# Mutating a nanobody against a Gilvibacter HPt domain

The target is an HPt domain-containing protein from Gilvibacter.

Target sequence: MEQPNLDYLKEISDGQPEVIAQFVGIIKEEFPGEFEQYQQLMKEKDWQHAAAMVHKLKHKISILGLKEGRAVAVTHEDALKGGDYQHSEAFAAVLNKIEVFLKDK

Starting nanobody, numbered sequentially along the chain: QVQLVESGGGLVQPGGSLRLSCAASGITFDVLAMGWYRQAPGKQRELVARSFIFGVTLYADSVKGRFTISRDNDKSTVYLQMNSLKPEDTAVYYCNIKELDGPEPRLLDSWGQGTQVTVSS

A model of the two together, with the target as the first chain:
């Protein structure tokens, strides 16, 4: 079962700790609000804006090395554009992994 | 196929300025970073500046305070404003883009052909 990691961030930063710390800091600052906003949009059944938020979150999912999570995000985003929310629990599970990961940083 | 076209190089006196541009086309995946490397004759290629996703930037110590990297995401273009140029800045400057290939997740590097910057008295 895959877990969030910093491998891509380490590679694009040439392993420099200051750069990695900046990335982690930005993600920690932005992600909680993005997650909360996503949840609110889903509650309101605002599928189009929820899909836009999934698109934004996909970038954080990708850079944190969640290959399977990115595939879930792509599928969920496309489904939401058509009003189909069947992937919402799978996507929420991906976001919960990131939330847990960020608490330890 | 990603194609990178650098421009803005040339000959300049010490203390002068140049602005390098790199226009990218054929990008199909998420761009995680765009930046500039340089290589002087007989030396290893070194990072000059890199602009990352989420607004993070990195500069080589030798250029901090003199060079500024910026991006125009609408035009898929990265710029390097070079001020207070010194003879040791003489090199071929290469544009680089790092993409994340989503279907087979791996990082992909693309490089330009380079533009010559010469700083001479």
């Amino acid at each position: 079962m895959e877990q969030p990691n910093l491998d891509y961030l380490k590679e694009i930063s040439d392993g420099q700790p200051e750069v990695i710390a900046q990335f982690v800091g930005i993600i920690k600052e932005e992600f909680p609000g993005e997650f909360e906003q996503y949840q609110q949009l889903m509650k309101e059944k605002d599928w189009q804006h929820a899909a836009a938020m999934v698109h934004k979150l996909k970038h954080k999912i990708s850079i944190l090395g969640l290959k399977e999570g990115r595939a879930v995000a792509v599928t969920h985003e496309d489904a939401l554009k058509g009003g189909d929310y069947q992937h919402s629990e799978a996507f929420a599970a991906v976001l919960n992994k990131i939330e847990v990961f960020l608490k330890d940083k | 196929q990603v194609q990178l076209v650098e421009s803005g190089g040339g000959l300049v006196q010490p203390g002068g300025s140049l602005r390098l541009s790199c226009a990218a086309s054929g990008i199909t995946f998420d761009v995680l970073a765009m930046g500039w490397y340089r290589q002087a004759p007989g030396k290893q290629r070194e990072l000059v500046a890199r602009s990352f996703i989420f607004g993070v930037t990195l500069y080589a110590d030798s250029v901090k305070g003199r060079f500024t990297i910026s991006r125009d995401n609408d035009k898929s273009t990265v710029y390097l404003q070079m001020n207070s140029l010194k003879p040791e800045d003489t090199a071929v400057y290469y544009c680089n883009i790092k993409e994340l290939d989503g279907p087979e997740p791996r990082l992909l590097d693309s490089w330009g052909q380079g533009t010559q910057v010469t700083v001479s008295s």

All structures and effects are computed rather than measured, and each outcome rests on a model's assessment of the predicted interface.

## Trial 1: I53→P/L107→F

In the starting binder, the first reference, I53 in CDR2 grazes target F23 and H59, while L107 in CDR3 lies against target Y8, E11 and I12. The predicted interaction suffers when both are mutated. P53 meets target F23 and F107 keeps the leucine's partners, but binder F54 loses target I27 and I63, suggesting that proline distorts CDR2.

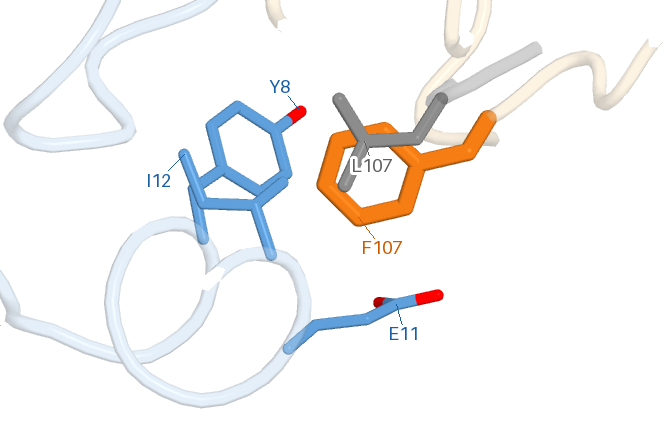
L107→F beside target Y8, E11 and I12, with the old side chain gray, the new one orange and the target blue. Dashes in these pictures mark polar contacts in a single prediction; the text follows the consensus of the predictions, so the two can differ.

## Trial 2: V56→S/P105→G

Binder V56 rests on target Q22 and F23, while P105 touches target K67 and hydrogen-bonds through its backbone to target Y8. This variant is predicted to bind far more weakly than the reference. No reliable pose emerges, so lost hydrophobic contact and a looser CDR3 are only possible causes.

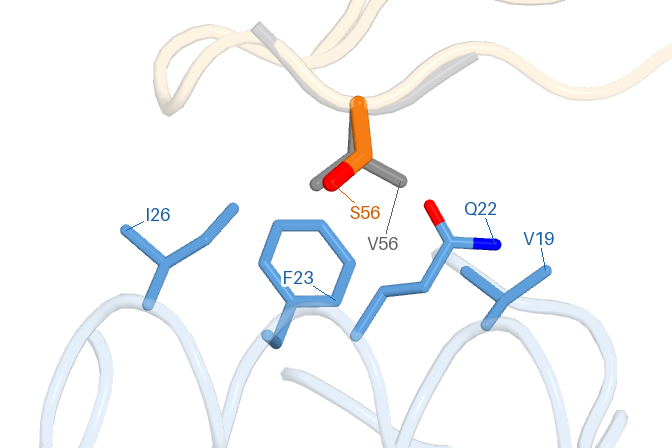
V56→S, superimposed on the reference pose, with target V19, Q22, F23 and I26.

## Trial 3: I53→F/R106→K

Binder I53 only brushes target F23 and H59, as R106 does target Y8. The change seems to hurt modelled binding. F53 settles against target H59 and K106 remains peripheral, so the contacts do not explain the decline.

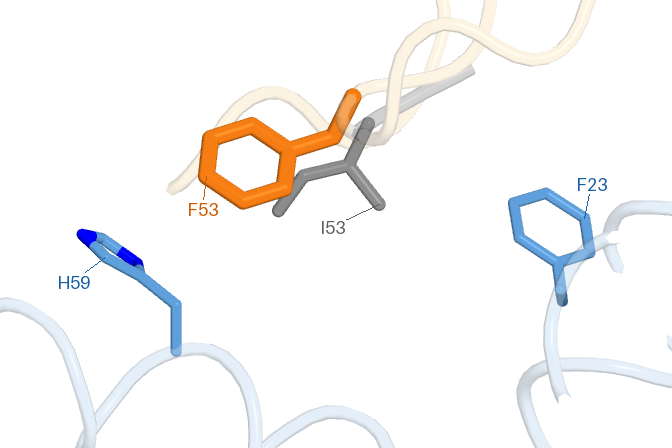
I53→F with target F23 and H59.

## Trial 4: F52→I/V56→P/L58→F

In CDR2, F52 contacts target I12, S13, V19 and F23, V56 meets target Q22 and F23, and L58 skims target Q16. The computed interaction weakens. P56 adds target I26 and F58 engages target Q16 and V19, but I52 keeps only target I12 and F23. Neighbouring contacts also move, so a rearranged loop may outweigh the gains.

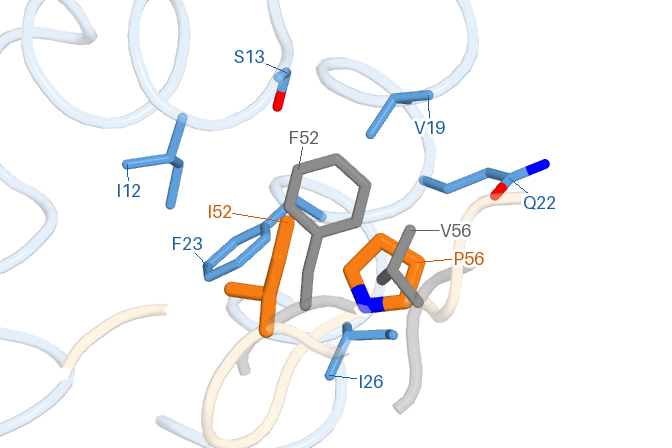
V56→P/F52→I with target I12, S13, V19, Q22, F23 and I26.

## Trial 5: L107→R

Binder L107 sits against target Y8, E11 and I12. The arginine variant is predicted to bind more strongly and becomes the reference. R107 makes no lasting target contact, but binder D30, I53 and F54 now press on target H59, while binder R50 loses its salt bridge to target D14. The benefit is probably indirect, perhaps a better fit around target H59.

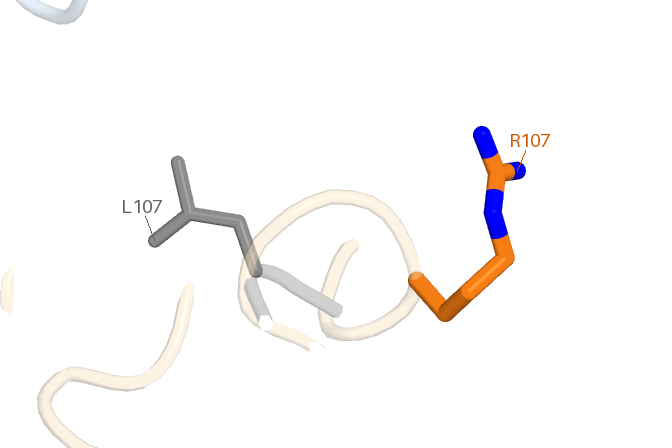
L107→R, with the earlier binder superimposed on the new pose.

## Trial 6: I53→T/L100→T

Binder I53 now contacts target F23 and H59, and L100 in CDR3 contacts target Y8, H59 and S62. These mutations appear to harm predicted binding. Both threonines lose target H59 and retain only glancing contacts, plausibly because they are too short and polar.

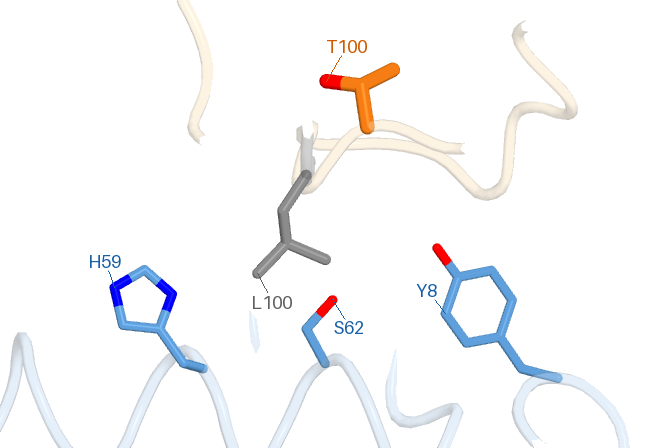
L100→T with target Y8, H59 and S62.

## Trial 7: D30→Q/V56→F

D30 in CDR1 hydrogen-bonds to target H59, and binder V56 lies on target Q22 and F23. The modelled interaction suffers badly. The binder cannot be placed with confidence, leaving the cause uncertain, although phenylalanine may be too bulky against this helix.

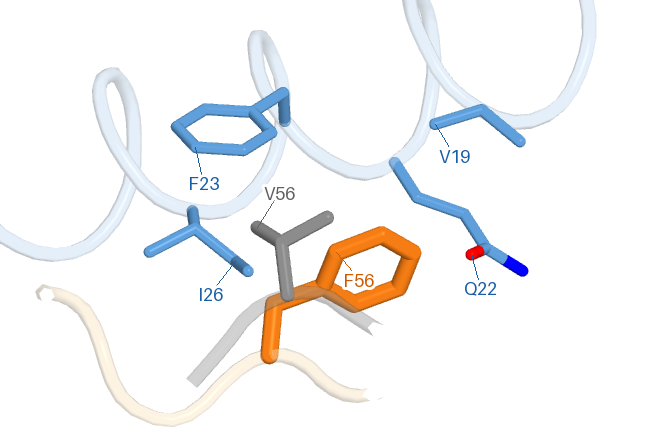
V56→F with target V19, Q22, F23 and I26.

## Trial 8: I53→P

Binder I53, which spans target F23 and H59, is here mutated alone. Expected binding is weaker than for the reference. P53 scarcely reaches target F23, and binder D30 and L100 lose their packing against target H59. Isoleucine therefore seems to help seat the surrounding loops on this histidine.

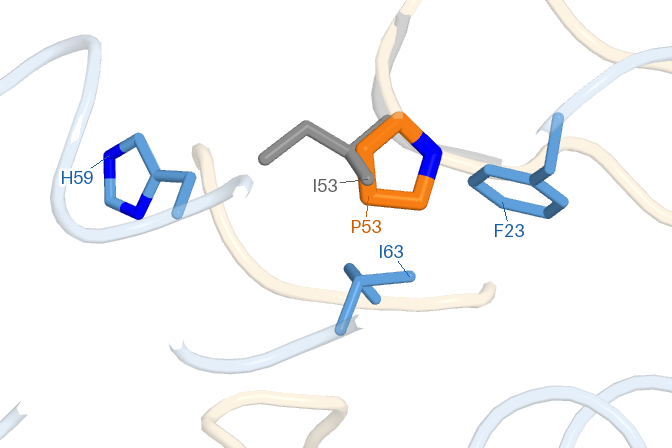
I53→P with target F23, H59 and I63.

## Trial 9: F52→Y/F54→Y

Binder F52 touches target I12, V19 and F23, while F54 lies among target F23, I26, H59, K60 and I63. The change is predicted to help, and both tyrosines enter the reference. The rings keep most of their packing, while Y52 hydrogen-bonds to the backbone of target I12 and Y54 to target K60. Either bond could account for the gain.

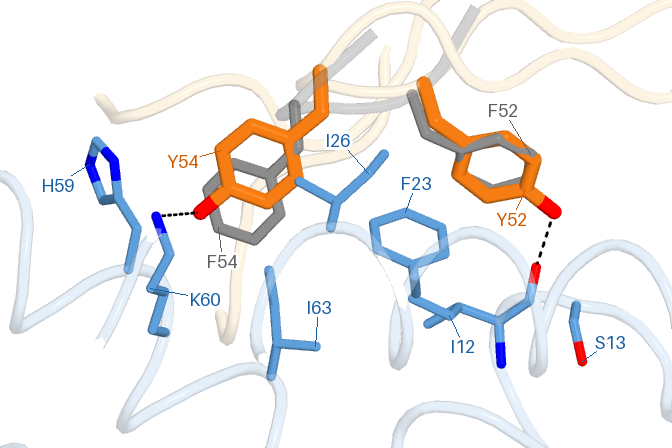
F54→Y/F52→Y with target I12, F23, I26, K60 and I63.

## Trial 10: Y54→M/V56→M

Binder Y54 bonds to target K60 and contacts target F23, I26 and I63, while V56 rests on target Q22 and F23. The predicted interaction deteriorates sharply. Both methionines find hydrophobic partners, but position 54 loses its hydrogen bond and target I63. Flexible chains may fit this surface less precisely than a ring and a branched side chain.

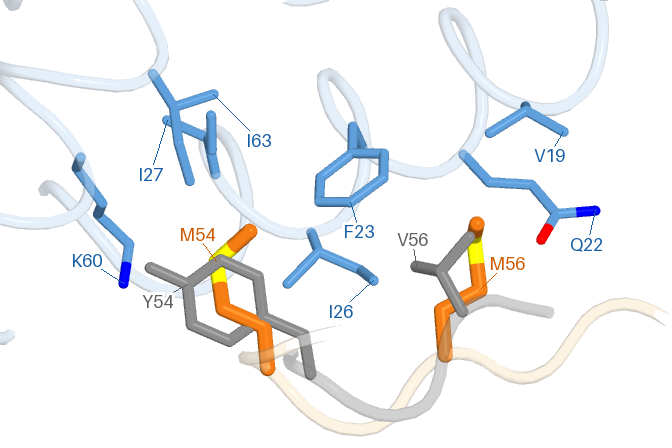
Y54→M/V56→M with target Q22, F23, I26, K60 and I63.

## Trial 11: D30→R/V56→L/D101→G

Binder D30 bonds to target H59, V56 meets target Q22 and F23, and D101 in CDR3 forms a salt bridge with target R70 and a backbone bond to target Y8. Computed binding is much weaker than for the reference. L56 adds target I26, but R30 loses the hydrogen bond and G101 almost disengages. Lost polar contacts or leucine's different branching could be responsible.

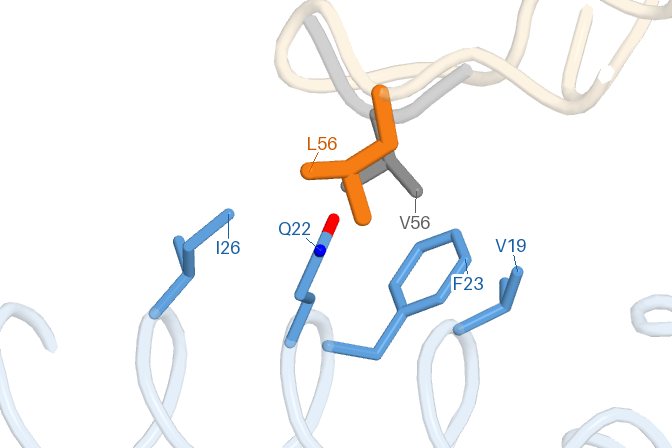
V56→L with target V19, Q22, F23 and I26.

## Trial 12: R50→K/D101→L

R50 in CDR2 bonds to the backbone of target I12 and pairs with target D14, while binder D101 pairs with target R70. The mutations seem to impair modelled binding. K50 keeps its salt bridge but not the backbone bond, and L101 cannot complement the charge of target R70. Either loss may matter.

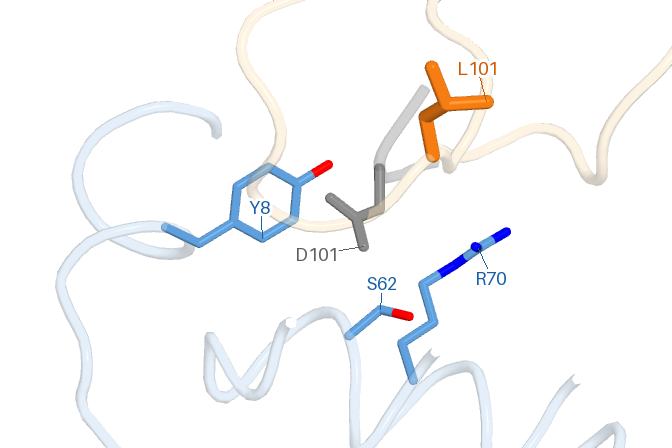
D101→L with target Y8, S62 and R70.

## Trial 13: Y54→V/L58→E

Binder Y54 contacts target F23, I26, K60 and I63, and L58 covers target Q16 and V19. The expected interaction suffers greatly. The pose shifts, with V54 retaining only target F23 and E58 only target V19. Valine probably can neither span the patch nor offer target K60 a polar partner.

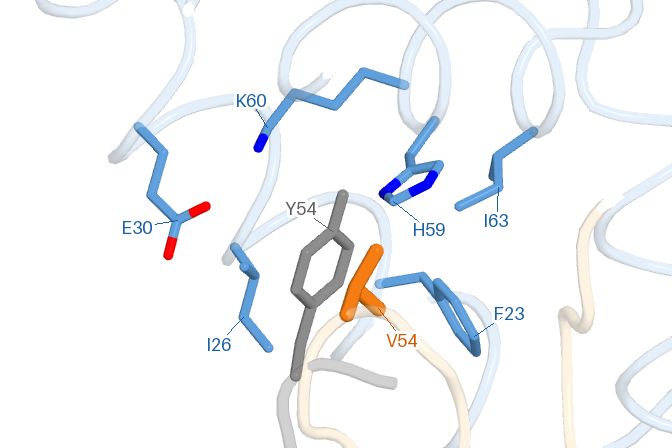
Y54→V with target F23, I26, E30, H59, K60 and I63.

## Trial 14: Y52→L/V56→I/P103→A

Binder Y52 bonds to target I12 and touches target V19 and F23, V56 meets target Q22 and F23, and P103 in CDR3 has no stable partner. This variant is predicted to bind more strongly and becomes the reference. L52 contacts target I12 and F23 without the hydrogen bond, I56 adds target I26, and A103 stays free. Isoleucine may help by extending valine's reach while keeping its β-branch, although no mutation is isolated.

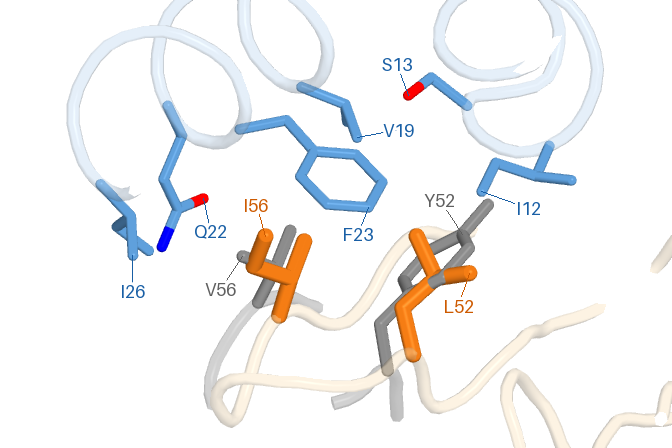
Y52→L/V56→I with target I12, S13, V19, Q22, F23 and I26.

## Trial 15: Y54→H

Binder Y54 still bonds to target K60 amid target F23, I26 and I63. This single mutation is predicted to hurt severely. H54 keeps only target I26, and binder I53 and L100 lose target H59. The smaller, more polar ring apparently replaces neither the tyrosine's packing nor its bond.

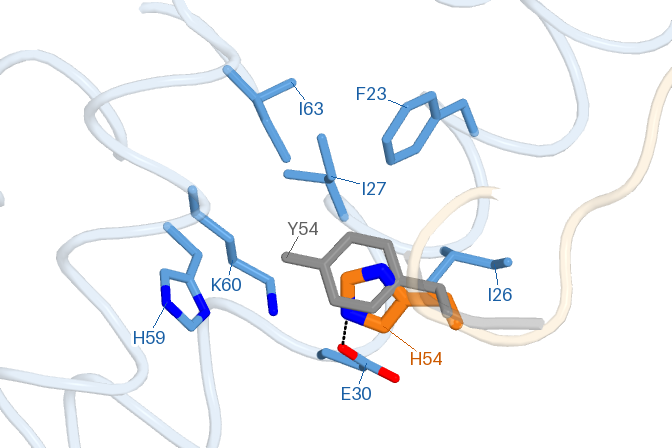
Y54→H with target F23, I26, H59, K60 and I63.

## Trial 16: R50→K/K98→N/L100→G

Binder R50 bonds to target I12, which binder K98 grazes, and L100 leans on target H59 while its backbone bonds to target R70. The computed interaction weakens markedly. K50 bonds to the backbone of target E11 and I12, N98 contacts target I12, and G100 keeps only its backbone bond. Removal of the leucine side chain is a plausible but unisolated cause.

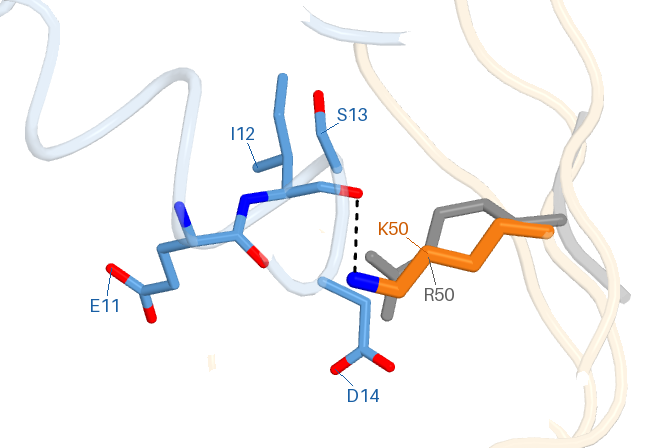
R50→K with target E11, I12, S13 and D14.

## Trial 17: Y54→D/D101→E/G102→I

Binder Y54 occupies the patch beside target K60, the D101 backbone bonds to target R70, and G102 skims target R70 and V74. Predicted binding is about as strong as for the reference, which is retained. In a shifted pose, D54 forms a salt bridge with target K60 but approaches the like-charged target E30. E101 largely disengages, while I102 meets target Y8, S62 and G65. The new contacts may offset the lost ring.

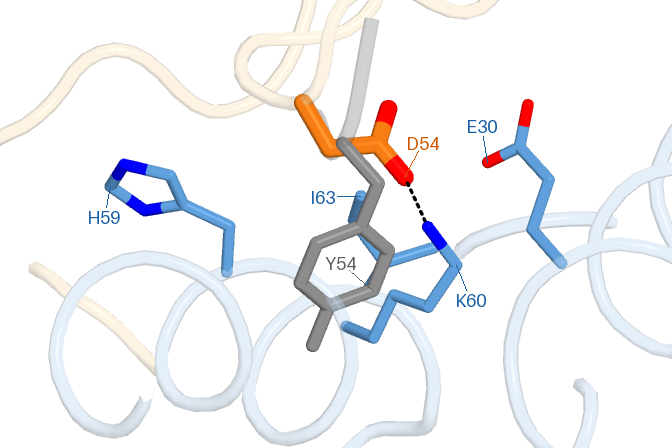
Y54→D with target E30, H59, K60 and I63, the earlier binder superimposed on the new pose.

## Trial 18: D101→W

Binder D101 hydrogen-bonds through its backbone to target R70. The mutation seems to reduce modelled affinity. W101 loses that bond and merely brushes target Y8, suggesting that its bulk displaces the loop without finding a pocket.

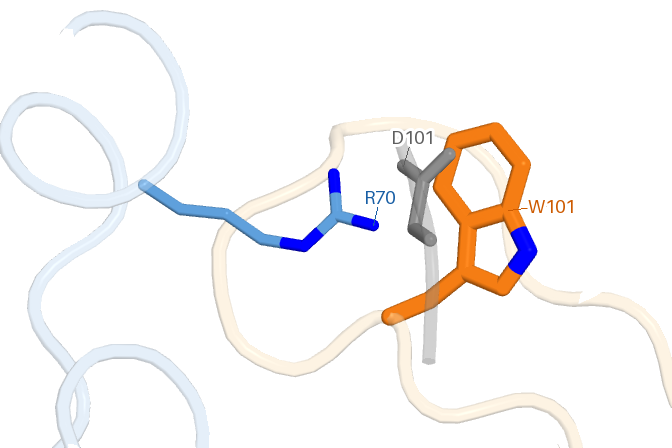
D101→W with target R70.

## Trial 19: Y54→F/I56→S/R106→E

Binder Y54 bonds to target K60, I56 covers target Q22, F23 and I26, and R106 has no persistent partner. The predicted interaction suffers heavily. F54 loses target K60, S56 bonds to target Q22 but gives up target I26, and E106 stays free. The missing tyrosine hydroxyl and reduced hydrophobic contact may both contribute.

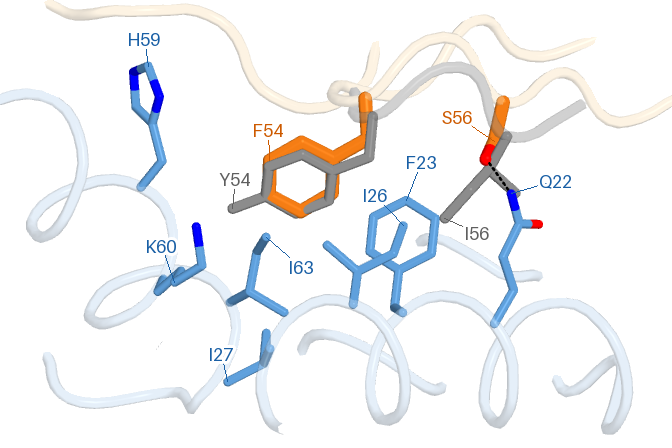
Y54→F/I56→S with target Q22, F23, I26, K60 and I63.

## The design carrying F52→L/F54→Y/V56→I/P103→A/L107→R

The best design overall is that of trial 14. It has a confidently modelled interface and is predicted to bind far more strongly than the starting nanobody.

Final sequence: QVQLVESGGGLVQPGGSLRLSCAASGITFDVLAMGWYRQAPGKQRELVARSLIYGITLYADSVKGRFTISRDNDKSTVYLQMNSLKPEDTAVYYCNIKELDGAEPRRLDSWGQGTQVTVSS

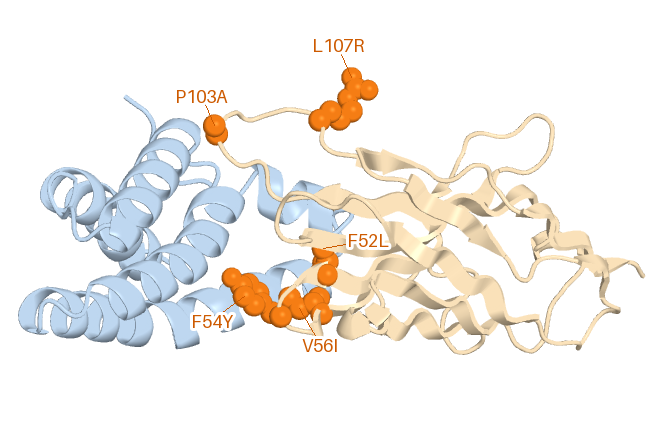
The final complex, with the target pale blue, the binder pale orange and the mutated side chains as orange spheres.

## What this target wants from a binder

The predictions favor a hydrophobic CDR2 gathered around target F23. Tyrosine suits binder position 54, where it combines packing with a hydrogen bond to target K60. Isoleucine suits position 53, between target F23 and H59, and a β-branched valine or isoleucine suits position 56, while position 52 accepts leucine or an aromatic ring. Around this core, the favored designs keep binder D30 and L100 at target H59, R50 at the backbone of target I12, and D101 at target R70. Arginine is preferred to leucine at binder position 107, apparently for indirect reasons.

Single mutations argue against proline at binder position 53, histidine at 54 and tryptophan at 101. Combined mutations, less conclusively, disfavor serine, proline, leucine, methionine or phenylalanine at 56, lysine at 50 and small residues at 100. Giving up the ring at 54 is tolerated only in a shifted pose, where a salt bridge to target K60 comes with new CDR3 packing.